# Mutating a minibinder against FtsZ

Target, the bacterial cell division protein FtsZ (possibly a single domain): MIGMHYGTASVPRSEVLPGTMLQHHGKTYRASANVEKGLYAFNIFEKTIIKSDSVVVLLNERGEPMVH

Starting binder, 92 residues: GVDVIFNPKKFPGALAVELSKKEIKKYAKDPKKAKKVFLKQYKKQEKNQRGVSKKQKKKMLKEFIDNLKEFAKDGLKVKKKDDDVEMFYFKD

The site is a patch of FtsZ strands and loops. Aromatic Y40 and F42, together with P18, A33 and V35, offer nonpolar surface, while R30, S32, N34 and K37 offer polar partners. Below, target residues are marked as FtsZ's or the target's, and all others belong to the binder.

Every structure and outcome here is computed, with no binding measurement behind it. Each mutant is made from, and compared with, the incumbent: the best design so far.

## P8L, F11G, F90I

Q: P8 rests against FtsZ P18, G19, S32 and F42, while F11 and F90 have no lasting target contact. What do these mutations bring?

A: They are predicted to be advantageous, and the mutant becomes the incumbent. The pose shifts: the L8 and G11 backbones hydrogen-bond to FtsZ R30, G11 pairs with the target's H68 backbone, and I90 lies against FtsZ Y40, K47 and I49. N7 replaces the F6 backbone in bonding to FtsZ S32, and D92 gains a salt bridge to FtsZ K37. Glycine's flexibility may let the loop approach, though no mutation earns sole credit.

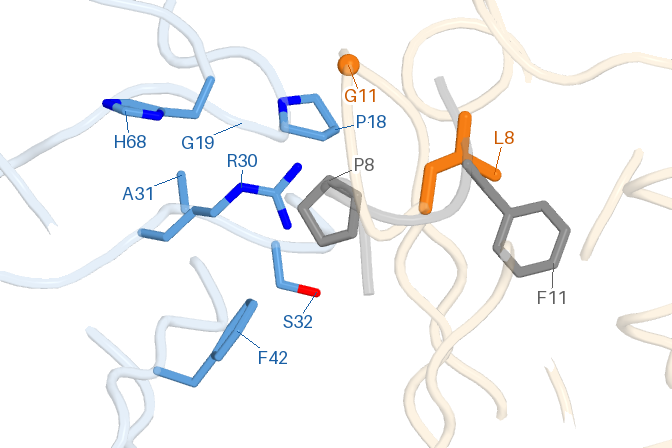
P8L and F11G near FtsZ P18, R30, S32, F42 and H68, with old side chains gray, new ones orange and target residues blue. Only one of the repeated predictions is pictured each time, with dashes for its possible hydrogen bonds; the text counts only contacts that most of the models share.

## E18D, Q45K, E86V

Q: E18 grazes FtsZ V35, K37 and Y40, Q45 leans on FtsZ V35, and E86 brushes FtsZ F42. How does replacing them fare?

A: Affinity is expected to fall sharply. None of the new residues holds a contact, and A16, N48 and F88 also lose interactions. A shorter acid and a new charge beside nonpolar surface may unseat the binder.

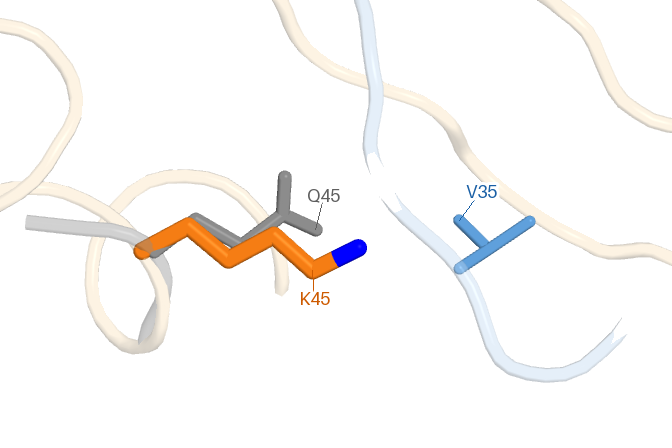
Q45K by FtsZ V35, with the old binder laid onto the new pose.

## N48M, F88V, I90N

Q: N48 meets FtsZ P18 and A33 and bonds to the target's N34 backbone. F88 covers FtsZ F42 and K47, and I90 covers FtsZ Y40, K47 and I49. What if all three change?

A: The combination is predicted to be severely damaging, and no reliable pose emerges. Removing a hydrogen-bonding amide along with much nonpolar surface probably leaves too little grip.

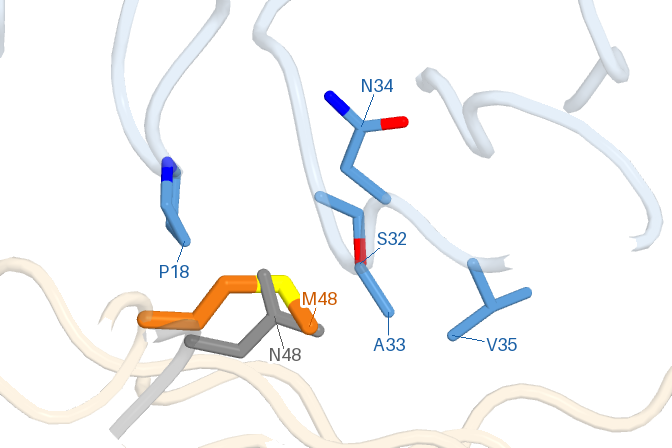
N48M near FtsZ P18, A33 and N34.

## L15V, Y42F

Q: L15 only skims FtsZ A33, and the binder's Y42 has no steady target partner. Do conservative swaps here matter?

A: The pair is expected to enhance affinity and is carried forward. Contacts stay alike and do not explain the gain; valine's preference for strands may help the fold.

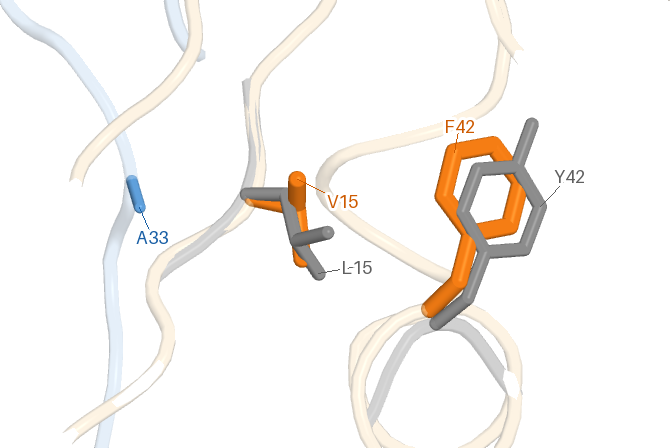
L15V and Y42F, with FtsZ A33.

## N7F

Q: N7 hydrogen-bonds to FtsZ S32 and nestles against it and the target's F42. How does an aromatic ring do here?

A: This single mutation is predicted to be highly damaging. The binder has no dependable placement, plausibly because phenylalanine is bulky and its side chain cannot supply the hydrogen bond.

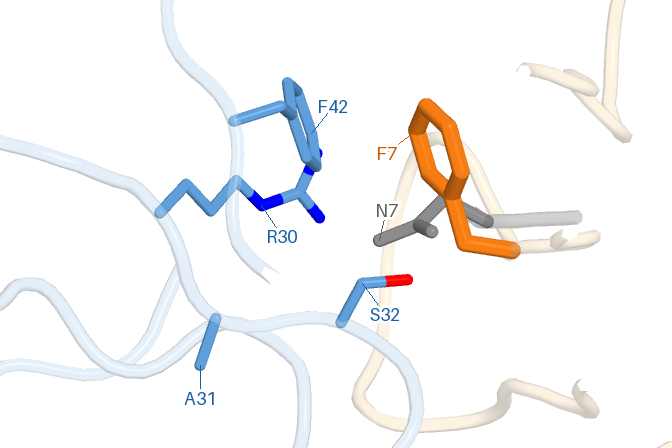
N7F near FtsZ R30, S32 and F42.

## N7Q, K10N

Q: N7 bonds to FtsZ S32, and K10 lightly touches FtsZ R30 and H68. What follows from lengthening the amide and removing the charge?

A: Together they are expected to reduce affinity. Q7 keeps the bond and also reaches FtsZ R30, while N10 brushes only that arginine. The contacts offer no clear cause, although a longer amide may cost more to hold still.

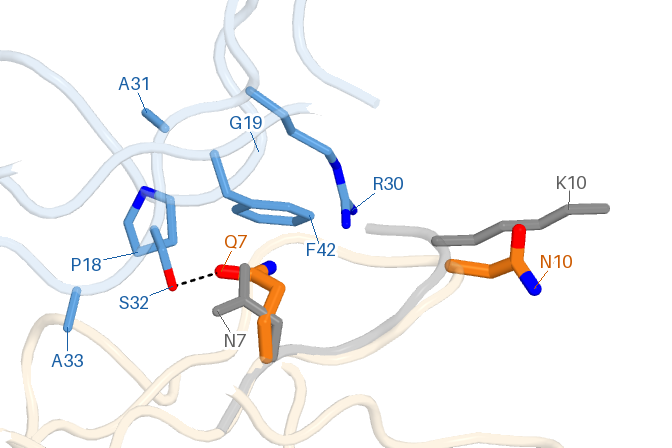
N7Q and K10N near FtsZ R30, S32 and F42.

## G11L, G13V, K47M

Q: The G11 backbone bonds to FtsZ R30 and H68, G13 grazes FtsZ P18, and the binder's K47 skims FtsZ S14 and L17. What do more hydrophobic residues do?

A: A large reduction in affinity is expected. M47 reaches FtsZ N34 and E18 forms a salt bridge with FtsZ K37, but the backbone bonds from positions 8 and 11 vanish. The loop may need a shape that glycine adopts more easily.

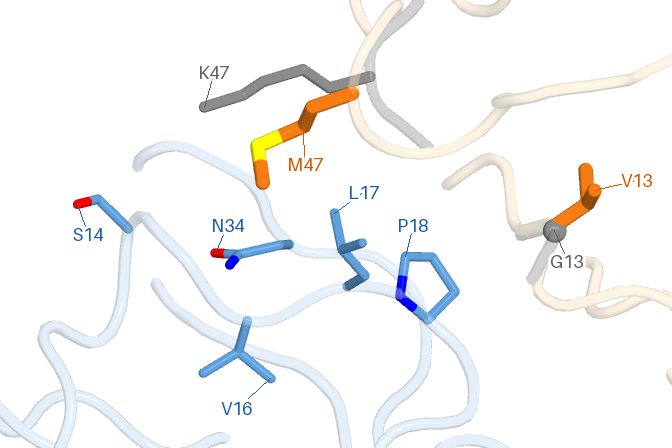
K47M and G13V near FtsZ S14, L17, P18 and N34.

## L8W, F88Y

Q: L8 bonds through its backbone to FtsZ R30, and F88 sits on FtsZ F42 and K47. What happens when both grow?

A: The mutations are predicted to be strongly damaging. W8 keeps its bond, but Y88 leaves FtsZ F42 and G11 parts from FtsZ H68. The added bulk or the hydroxyl may disturb a close fit.

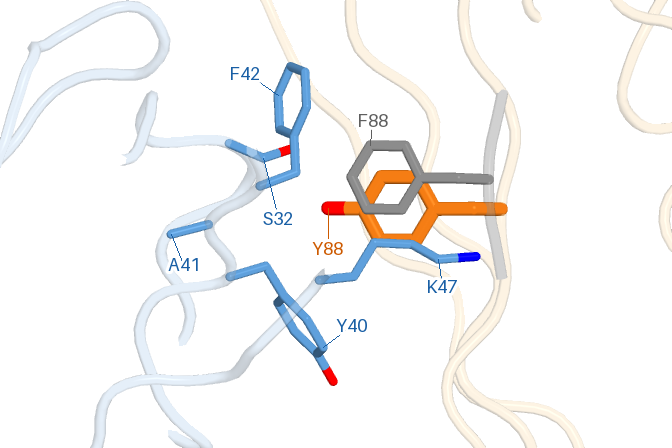
F88Y near FtsZ Y40, F42 and K47.

## P12V, V15Y

Q: P12 and V15 make only glancing contact, with FtsZ P18 and A33 respectively. How does the design respond?

A: The pair is expected to reduce affinity greatly. V12 holds no contact, Y15 stays marginal, and although R50 gains FtsZ L17, P18 and T20, G11 loses its backbone bonds. Proline may have been bracing the loop.

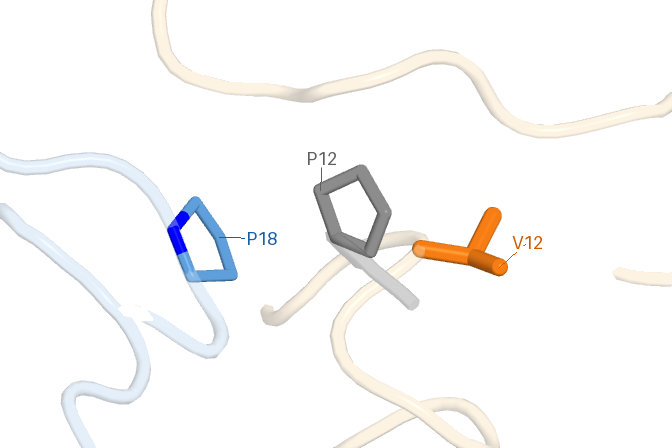
P12V beside FtsZ P18.

## K9E, Q45W, I90V

Q: K9 brushes FtsZ R30, Q45 rests on FtsZ V35, and I90 spans FtsZ Y40, K47 and I49. What comes of this set?

A: It is predicted to be very damaging, with no trustworthy pose. Crowding by tryptophan or thinner packing by valine could contribute, but neither can be separated from the charge reversal.

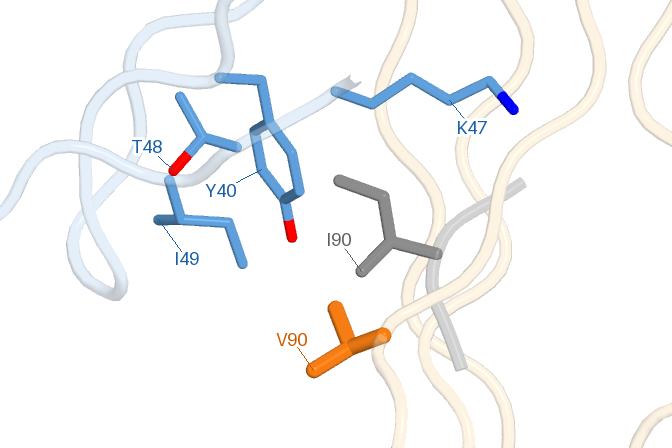
I90V near FtsZ Y40, K47 and I49, with the mutant laid onto the earlier pose.

## I5V, N67F

Q: I5 presses on FtsZ Y40, while N67, in the third helix, makes no regular target contact. What does trimming one and enlarging the other do?

A: Predicted to be advantageous, both mutations join the incumbent. V5 still meets FtsZ Y40, F67 stays off the target, and F88 gains FtsZ S32. The sheet may settle more snugly, through either mutation.

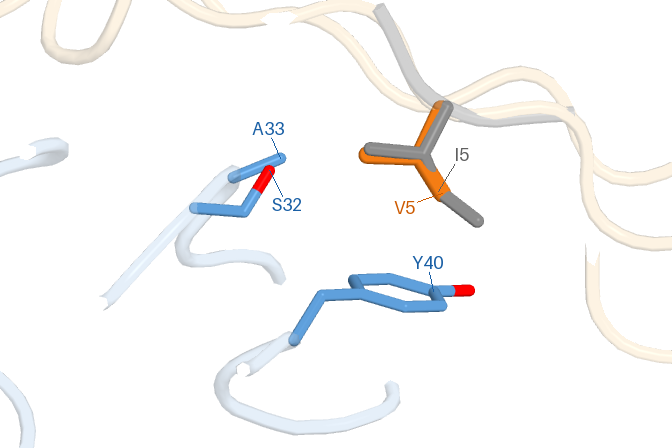
I5V near FtsZ S32, A33 and Y40.

## Q49N

Q: Q49 lies in a loop and has no persistent target contact. Does shortening it change anything?

A: The mutation is expected to enhance affinity and is kept. N49 also lacks a target partner, and N7 loses some packing against FtsZ S32, so the contacts leave the gain unexplained.

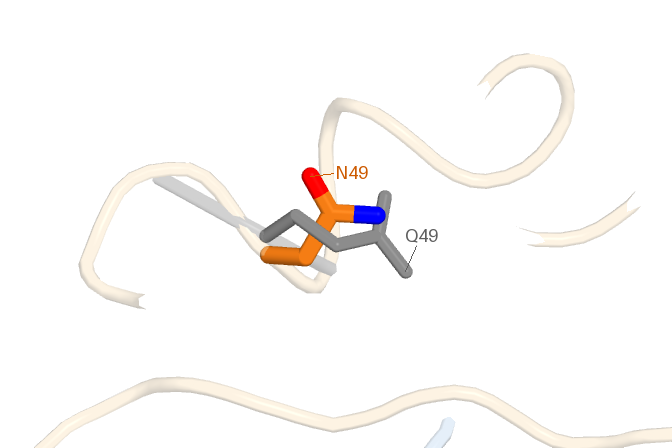
Q49N, with no target residue close enough to draw.

## I90H

Q: I90, in the third strand, now lies against FtsZ Y40, K47, T48 and I49. How does histidine compare?

A: It is predicted to be severely damaging. H90 retains FtsZ K47 and I49 but loses the others, suggesting that a flat, polar ring fills this patch less well than a branched hydrocarbon.

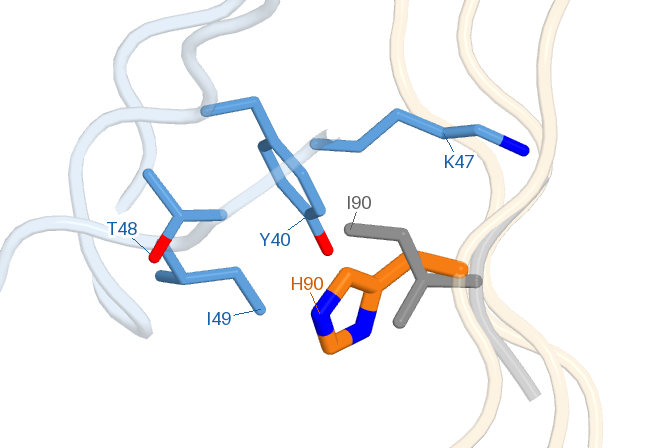
I90H among FtsZ Y40, K47, T48 and I49.

## E86R, D92A

Q: E86 rests against FtsZ F42, and D92 forms a salt bridge with FtsZ K37. What if both acids go?

A: Their replacement is expected to reduce affinity. Neither new residue holds on to the target, so the lost packing and charge pairing are both plausible causes.

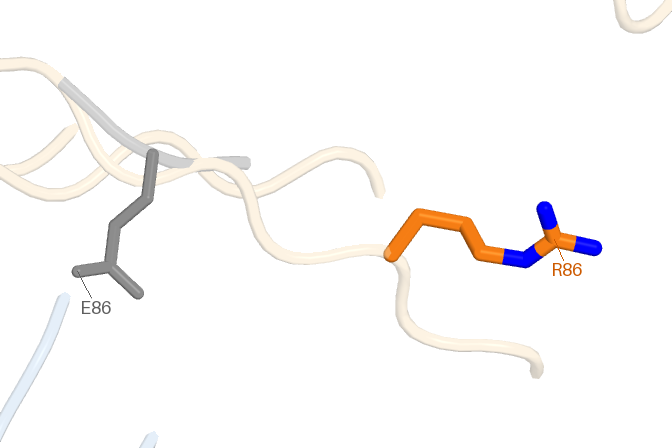
E86R, with the old binder laid onto the new pose and no target residue near enough to draw.

## V5L, K9Q

Q: V5 contacts FtsZ Y40, and the K9 backbone now bonds to FtsZ R30. What is the effect of leucine and glutamine?

A: They are predicted to be tolerated, with about equal standing, and the incumbent stays. Both contacts persist, probably because leucine remains nonpolar and the backbone bond needs no lysine. N7 and P12 gain contacts, while I90 loses FtsZ I49.

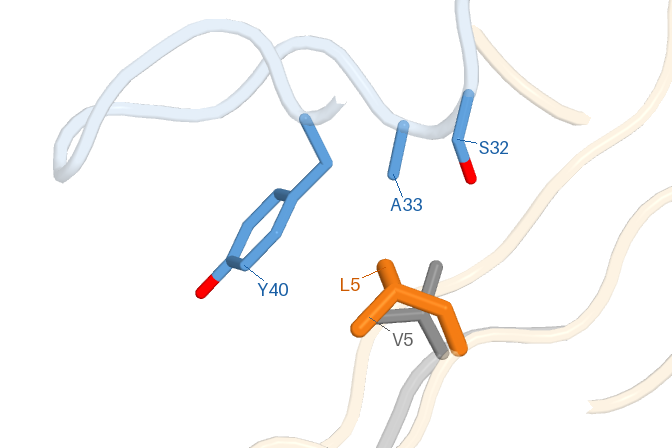
V5L near FtsZ S32, A33 and Y40.

## D92K

Q: D92, the binder's last residue, pairs with FtsZ K37. What does reversing its charge do?

A: The reversal is predicted to be damaging. K92 puts a positive charge close to the target's lysine, probably turning attraction into repulsion.

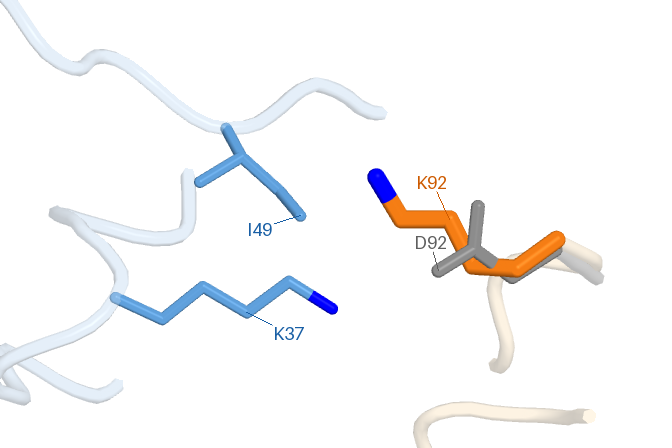
D92K near FtsZ K37 and I49.

## V5A, V15A

Q: V5 leans on FtsZ Y40, and V15 just reaches FtsZ A33. How do alanines fare?

A: They are expected to reduce affinity substantially. Both keep their contacts, but amid other shifts I90 loses FtsZ Y40 and N48 loses FtsZ A33. Alanine, smaller and less suited to strands, may support the sheet poorly.

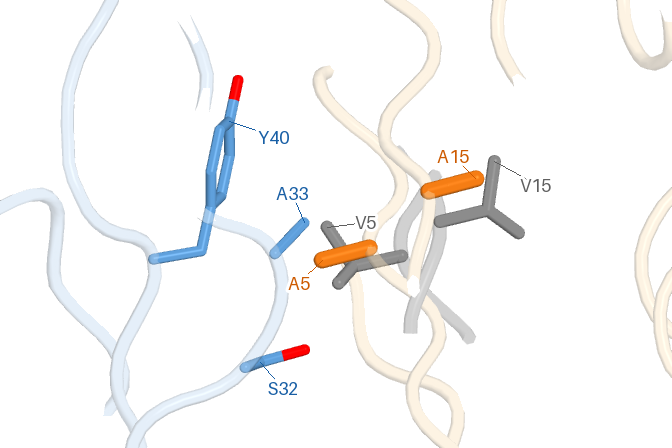
V5A and V15A near FtsZ S32, A33 and Y40.

## L8M, K9R, E86G

Q: The L8 and K9 backbones bond to FtsZ R30, and E86 lies on FtsZ F42. Where do these mutations lead?

A: They are predicted to be heavily damaging. M8 keeps its bond, but R9 only grazes FtsZ R30, G86 loses contact, and N7 no longer bonds to FtsZ S32. Glycine may loosen the third strand, though its share is not isolated.

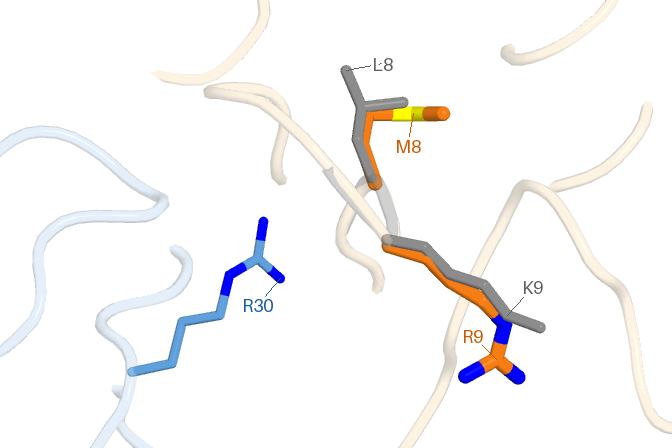
L8M and K9R beside FtsZ R30.

## F6Y, V15M, E86F

Q: F6 skims FtsZ S32, V15 skims FtsZ A33, and E86 meets FtsZ F42. What do larger side chains bring?

A: The set is expected to reduce affinity steeply. Y6 and F86 hold no contact, and M15 stays marginal. D83 and V85 engage the target while F88 loses FtsZ S32, F42 and K47, suggesting that the third strand slips into a poorer position.

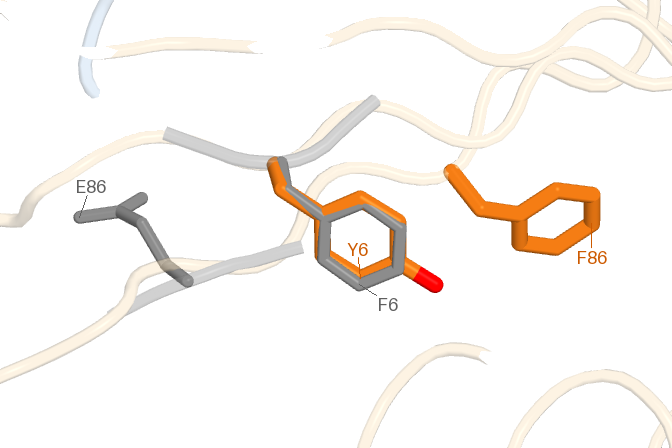
E86F and F6Y, with the old binder laid onto the new pose and no target residue near enough to draw.

## The final design and what FtsZ asks of a binder

The best design carries I5V, P8L, F11G, L15V, Y42F, Q49N, N67F and F90I. Its interface is modelled with confidence, and these mutations together are expected to enhance affinity greatly over the start.

Final binder: GVDVVFNLKKGPGAVAVELSKKEIKKYAKDPKKAKKVFLKQFKKQEKNNRGVSKKQKKKMLKEFIDFLKEFAKDGLKVKKKDDDVEMFYIKD

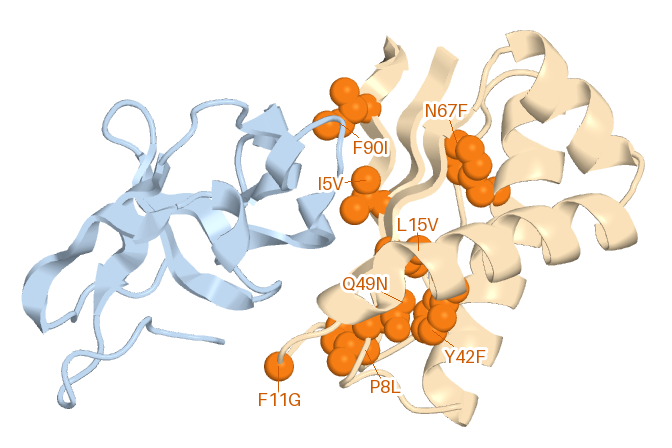
The final complex, with FtsZ pale blue, the binder pale orange and side chains that differ from the start as orange spheres.

The predictions favor nonpolar cover for the target's strands: isoleucine at 90 against FtsZ Y40, K47, T48 and I49, phenylalanine at 88 on FtsZ F42, and valine or leucine at 5 on FtsZ Y40. Small A14 and A16 complete the packing, with Q45 on FtsZ V35 and E86 on FtsZ F42.

Around that patch, they favor short amides, N7 for FtsZ S32 and N48 for the target's N34 backbone, and the acids D3 and D92 beside FtsZ K37. They also favor keeping G11, P12 and G13, in a loop that presents backbone to FtsZ R30 and H68.

Single mutations argue against phenylalanine at 7, histidine at 90 and lysine at 92. Combined mutations caution, less directly, against enlarging the loop glycines, shrinking both strand valines at 5 and 15, or replacing E86. Even when a mutant adds contacts elsewhere, the predictions tend to favor keeping the loop's backbone bonds and the third strand's packing.